# Designing a minibinder against an Arcicella DUF6169 family protein

This site on a DUF6169 family protein from Arcicella poses a mixed chemical problem: aromatic and aliphatic side chains lie close to acidic ones. A binder must cover the oily surface while accommodating the neighboring charges. All structures here are computed, and each mutation's effect is likewise inferred from a model rather than measured.

Target sequence: MSSKRYNPYQINILEQTQNGFVFYFKTAHEIEYIASFKKADYYFTEDCHQRFNVYDFTLINQQDLQKTKDFRIKDTIHKMIDYFMKENGHAIVYICDGLDDKAEARHRLFQWWYASFATDEYQAHFRKIEFEGYDNYVGILSLKEDMGFESYVNWLEIVG

Starting binder sequence: MSISIRVLYLLFFIYKRRGNYKMIDKVLKKFKKLIEKYIKKGDVKNAKLALEYLQVMKELMKDDKERKKIIDEMIKSLKKFLKKN

The starting binder, our initial lead, has 85 residues and meets the target mainly through its first helix. All mutations are in the binder.

## Step 1

Met23 to Ile with Leu49 to Met underperforms the starting design in silico. In the second helix, Ile23 keeps target Phe131 and Tyr134 but loses Glu132; in the third, Met49 only grazes Thr45. Binder Tyr15 and Lys26 also leave target Phe131, so thinner packing may be responsible.

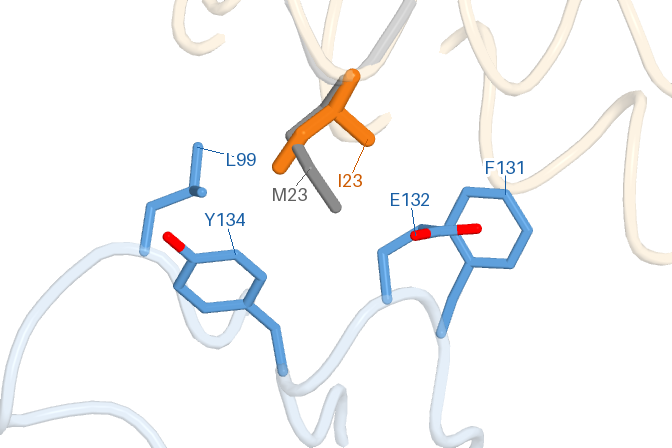
Met23 to Ile near target Phe131, Glu132 and Tyr134, with the old side chain gray, the new one orange and target residues blue. Only one of the repeated predictions is pictured each time, with dashes for its possible hydrogen bonds; the text counts only contacts that most of the models share.

## Step 2

Arg17 to Ile with Glu52 to Tyr ranks lower. Arg17, in the first helix, forms a salt bridge with target Asp56 and a hydrogen bond to Thr58, neither of which isoleucine's side chain can replace. Tyr52 removes a like-charge pairing with target Glu46 but makes little contact. The lost polar bonds are a plausible cause.

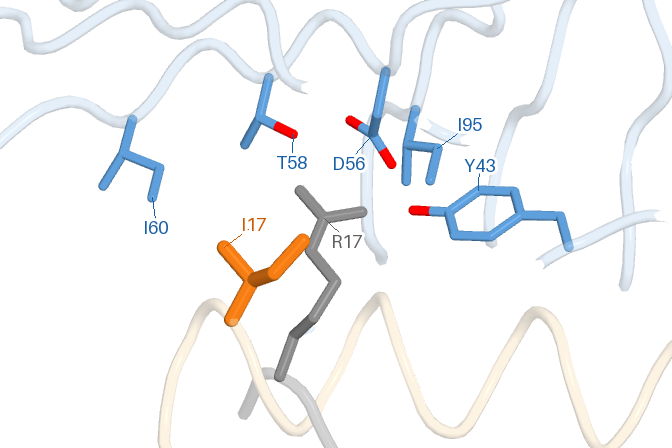
Arg17 to Ile near target Asp56 and Thr58.

## Step 3

Ile3 to Tyr outperforms the current lead in silico and is carried forward. This residue, in the N-terminal loop, still rests against target Phe131 and now also hydrogen-bonds to the Glu130 backbone. A ring with a hydroxyl appears to suit this partly polar edge.

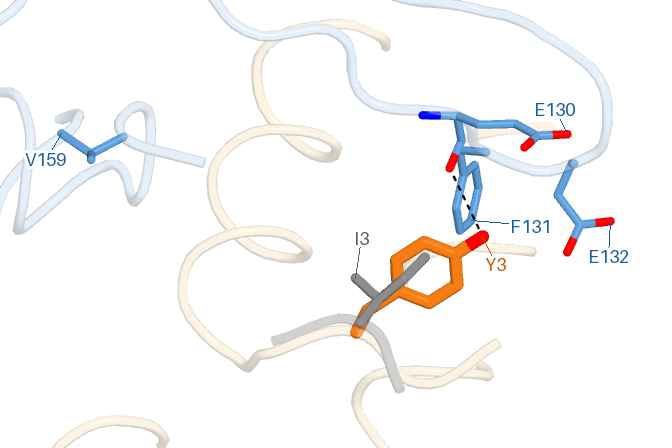
Ile3 to Tyr near target Glu130 and Phe131.

## Step 4

Together, Ser4 to Arg, Arg6 to Leu, Tyr9 to Phe and Leu11 to Val rank far lower. The model cannot place the binder reliably, so the new contacts are unknown. In the current lead, Ser4 and Arg6 bond with target Glu157, Tyr9 hydrogen-bonds to the Tyr42 backbone, and Leu11 covers Ile129 and Phe131. Any of these could matter.

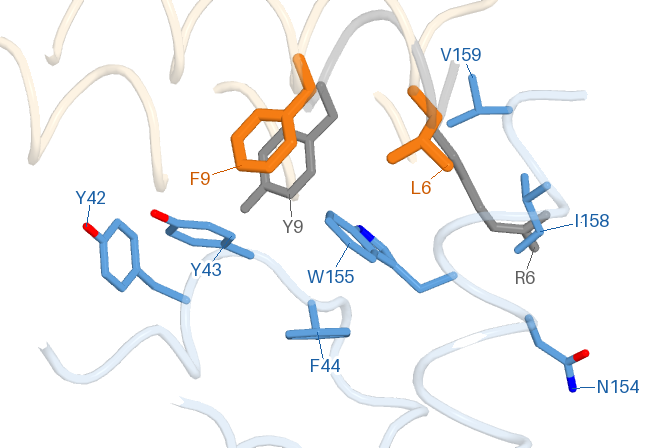
Arg6 to Leu and Tyr9 to Phe near target Tyr42, Tyr43 and Trp155.

## Step 5

Tyr3 to Ile, Tyr15 to Phe, Arg18 to Glu and Met23 to Arg are expected to reduce affinity sharply. Again, no dependable complex emerges. Arg18 normally pairs with target Asp97 and Asp100, which would probably repel glutamate. The set also removes Tyr15's hydrogen bond to target Asn136, undoes step 3 and puts a charge where Met23 covers target aromatic rings.

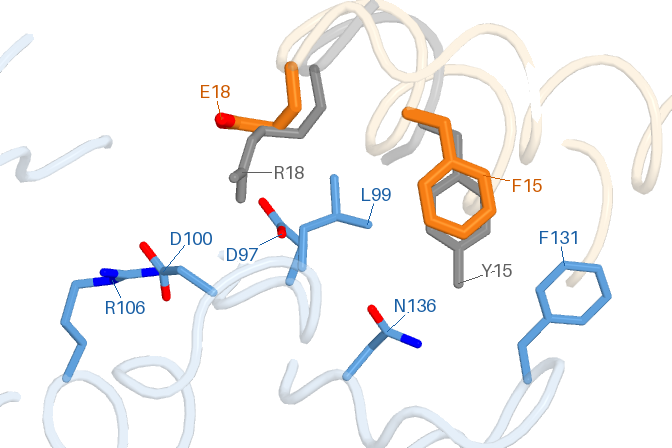
Arg18 to Glu and Tyr15 to Phe near target Asp97, Asp100 and Asn136.

## Step 6

Asn20 to Ser with Leu60 to Phe ranks higher and becomes the current lead. In the loop after the first helix, the smaller Ser20 largely withdraws from target Leu99, which binder Met23 now reaches. In the third helix, Phe60 meets target Tyr42, where leucine had no lasting contact. Either rearrangement could contribute.

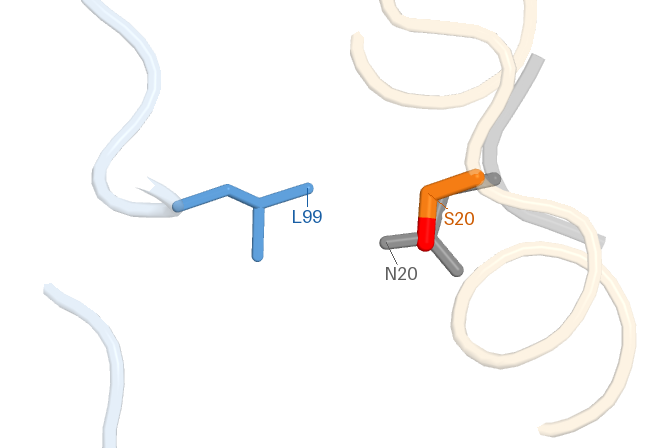
Asn20 to Ser beside target Leu99.

## Step 7

Arg17 to Asn, Arg18 to His, Leu49 to His and Glu52 to Thr leave the ranking about level and are not kept. Asn17 trades the salt bridge with target Asp56 for a hydrogen bond to Tyr43. His18 gives up its predecessor's salt bridges but hydrogen-bonds to target Asp97. Positions 49 and 52 lose contact. Neutral polar groups can apparently substitute for the arginines in this combination.

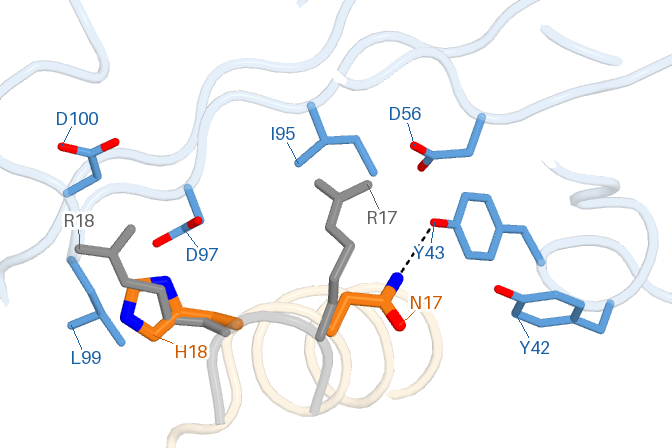
Arg18 to His and Arg17 to Asn near target Tyr43, Asp56 and Asp97.

## Step 8

Val7 to Lys performs on par with the current lead and is set aside. Valine, in the first helix, scarcely reaches the target, whereas lysine lies along Ile129 and Val159 and hydrogen-bonds to the Glu130 backbone. Binder Tyr3 loses its own bond to that backbone, possibly offsetting the gain.

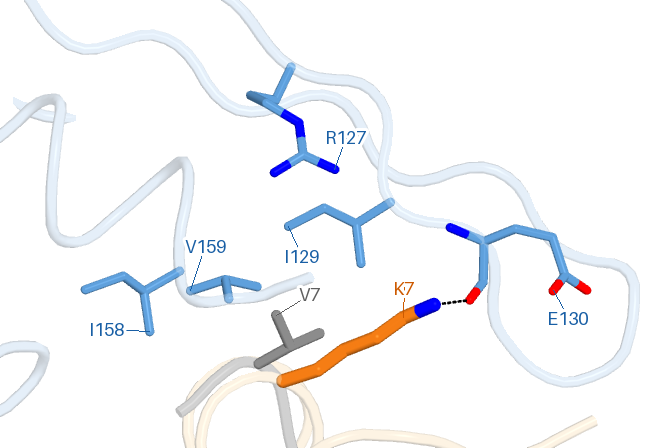
Val7 to Lys near target Ile129, Glu130 and Val159.

## Step 9

Val7 to Ala, Arg17 to Lys and Lys58 to Arg make little difference in silico, so the current lead stands. Ala7 touches target Val159, while Lys17 preserves the salt bridge to Asp56 and hydrogen-bonds to Thr58. Binder position 58 stays outside the interface. Lysine appears able to do arginine's job at position 17.

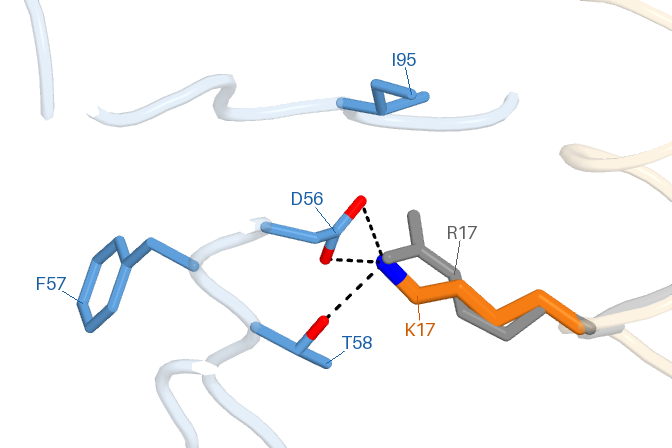
Arg17 to Lys near target Asp56 and Thr58.

## Step 10

Arg6 to Lys ranks about the same and is not adopted. This first-helix residue keeps its charge and its contact with target Ile158, and adds Val159. The two long basic side chains seem interchangeable here.

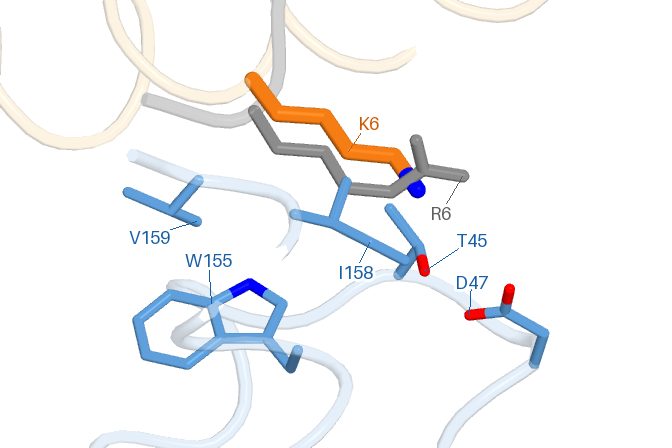
Arg6 to Lys near target Ile158 and Val159.

## Step 11

Leu10 to Phe, Arg17 to Lys and Lys30 to Tyr are expected to enhance affinity, and all are kept. Leu10, midway along the first helix, reaches target Tyr43 and Trp155; the larger ring also meets Ile95, Ile129, Val138 and Leu156. Lys17 retains the bridge to target Asp56. In the second helix, Tyr30 stays against target Phe131 and replaces a salt bridge to Glu132 with a hydrogen bond. Better filling of the hydrophobic pocket is an attractive explanation, though Phe10 is not tested alone.

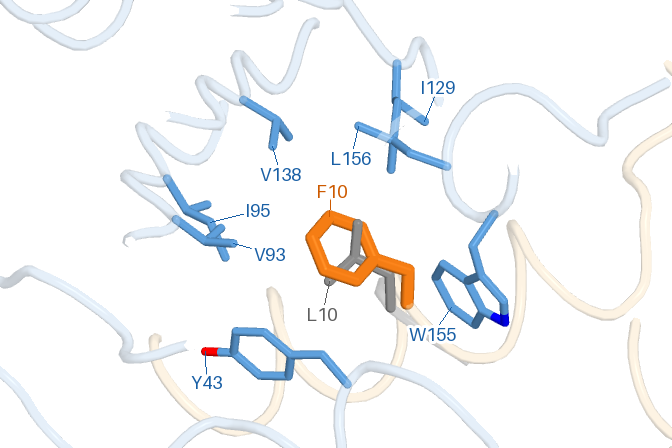
Leu10 to Phe among target Tyr43, Ile95, Ile129, Val138, Trp155 and Leu156.

## Step 12

Val7 to Lys, Lys16 to Ala, Tyr53 to Met and Glu66 to Lys outperform the current lead in silico and replace it. Lys7 keeps valine's contact with target Val159 and adds Ile129 and the Glu130 backbone bond. Met53 loosens contact with target Thr45, while positions 16 and 66 have no persistent partners. Lys7 alone was neutral in step 8, but Tyr3 now has no bond to that backbone to lose. This context may matter, as may the other mutations.

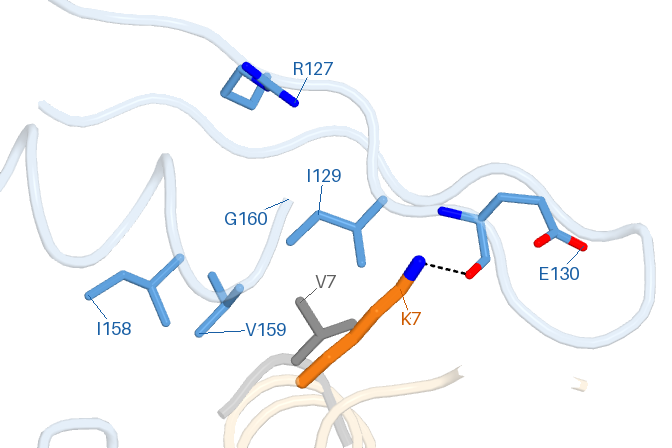
Val7 to Lys near target Ile129, Glu130 and Val159.

## Step 13

Phe60 to Val leaves predicted affinity essentially unchanged, and phenylalanine stays. Valine loses the contact with target Tyr42, suggesting that this ring pairing is dispensable and weakening it as an explanation for step 6.

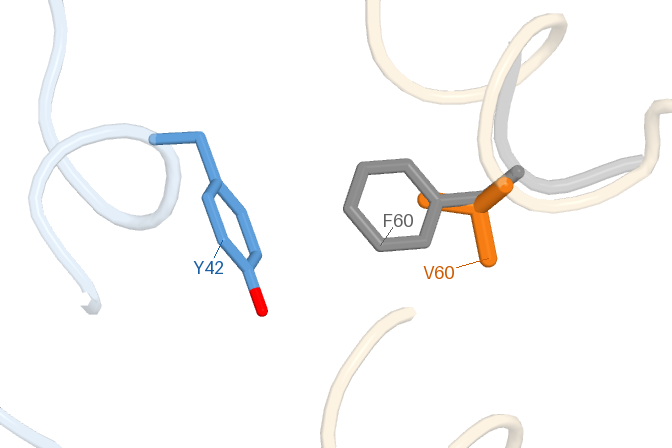
Phe60 to Val beside target Tyr42.

## Step 14

Leu11 to Ile with Glu52 to Ser ranks level with the current lead and is dropped. Ile11 keeps target Phe131 and adds Ile129, while Ser52 removes the like charge near Glu46. Binder Arg6 loses a salt bridge to target Asp47, so small gains and losses may cancel.

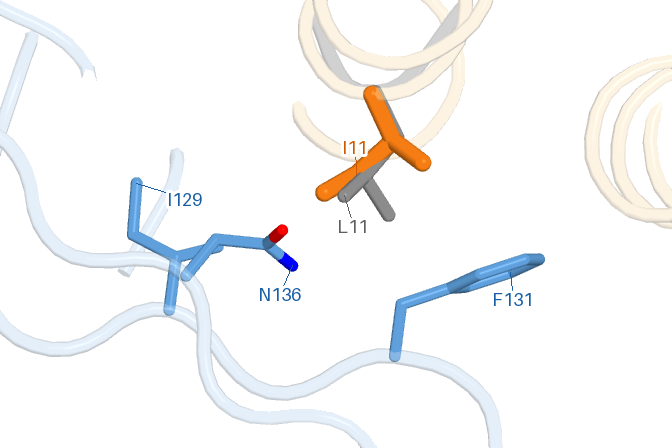
Leu11 to Ile near target Ile129 and Phe131.

## Step 15

Lys7 to Glu, Phe10 to Tyr, Leu11 to Asn and Phe60 to His underperform by a wide margin in silico. Glu7 exchanges lysine's contacts for a salt bridge with target Arg127. Tyr10 hydrogen-bonds to the target Leu156 backbone but loses Tyr43, Ile95, Val138 and Val159. Asn11 stays by target Phe131 and bonds to Asn136, while His60 keeps Tyr42. The new polar bonds probably fail to repay the lost hydrophobic packing.

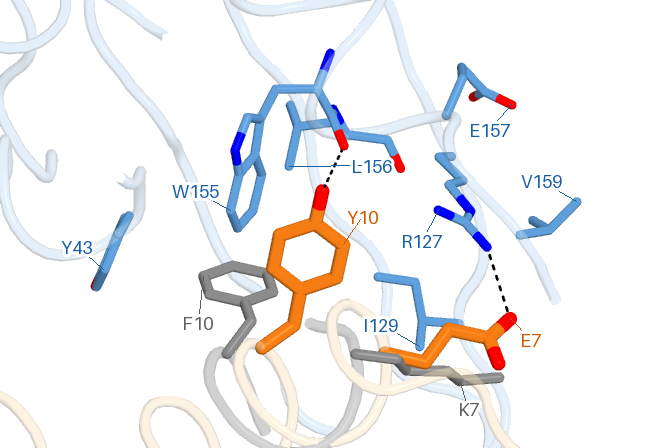
Phe10 to Tyr and Lys7 to Glu near target Arg127, Ile129, Trp155 and Leu156.

## Step 16

Arg6 to Lys again has no clear effect on the ranking, and arginine remains. Both residues form a salt bridge with target Asp47 and lie against Ile158, consistent with step 10.

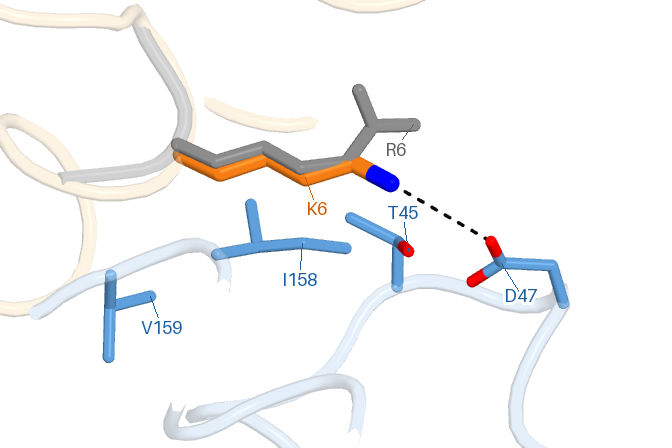
Arg6 to Lys near target Asp47 and Ile158.

## The final design

The best design is the lead from step 12, which combines the mutations of steps 3, 6, 11 and 12. It ranks far above the start, with a confidently predicted interface.

Final binder sequence: MSYSIRKLYFLFFIYAKRGSYKMIDKVLKYFKKLIEKYIKKGDVKNAKLALEMLQVMKEFMKDDKKRKKIIDEMIKSLKKFLKKN

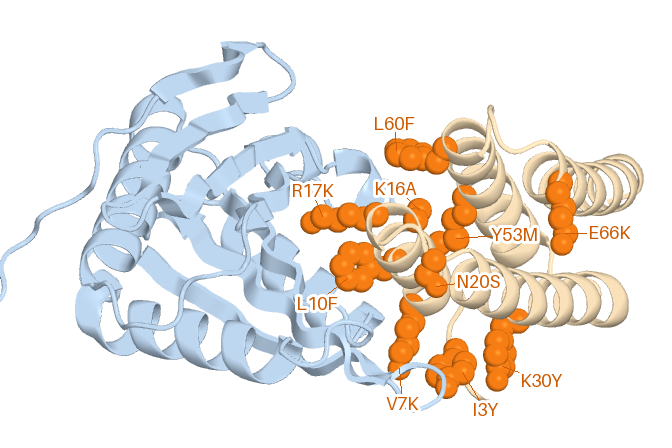
The final complex, with the target pale blue, the binder pale orange and side chains that differ from the start as orange spheres.

## What this target wants from a binder

The predictions favor a first helix with a hydrophobic center. Binder Phe10 fills the pocket around target Ile95, Ile129 and Trp155, Ile14 adjoins it, and Tyr9 and Phe13 cover target Tyr42 and Tyr43. Target Phe131 is surrounded by binder Tyr3, Leu11, Tyr15, Met23, Val27 and Tyr30. Among these, only Tyr3 has a benefit shown in isolation.

Around that center, the favored designs carry basic residues: arginine or lysine at position 6 near target Asp47, lysine at 17 by Asp56, and arginine at 18 by Asp97. Neutral hydrogen-bonding residues at 17 and 18 also appear tolerable. Lysine at 7 fits, although smaller residues can serve, and third-helix positions 52 and 60 look permissive.

The predictions argue against polar groups at binder positions 10 and 11, an acid at 18, a purely hydrophobic residue at 17, and replacing Met23 with isoleucine or arginine. Each of these cautions comes from combined mutations, so the individual penalties remain uncertain.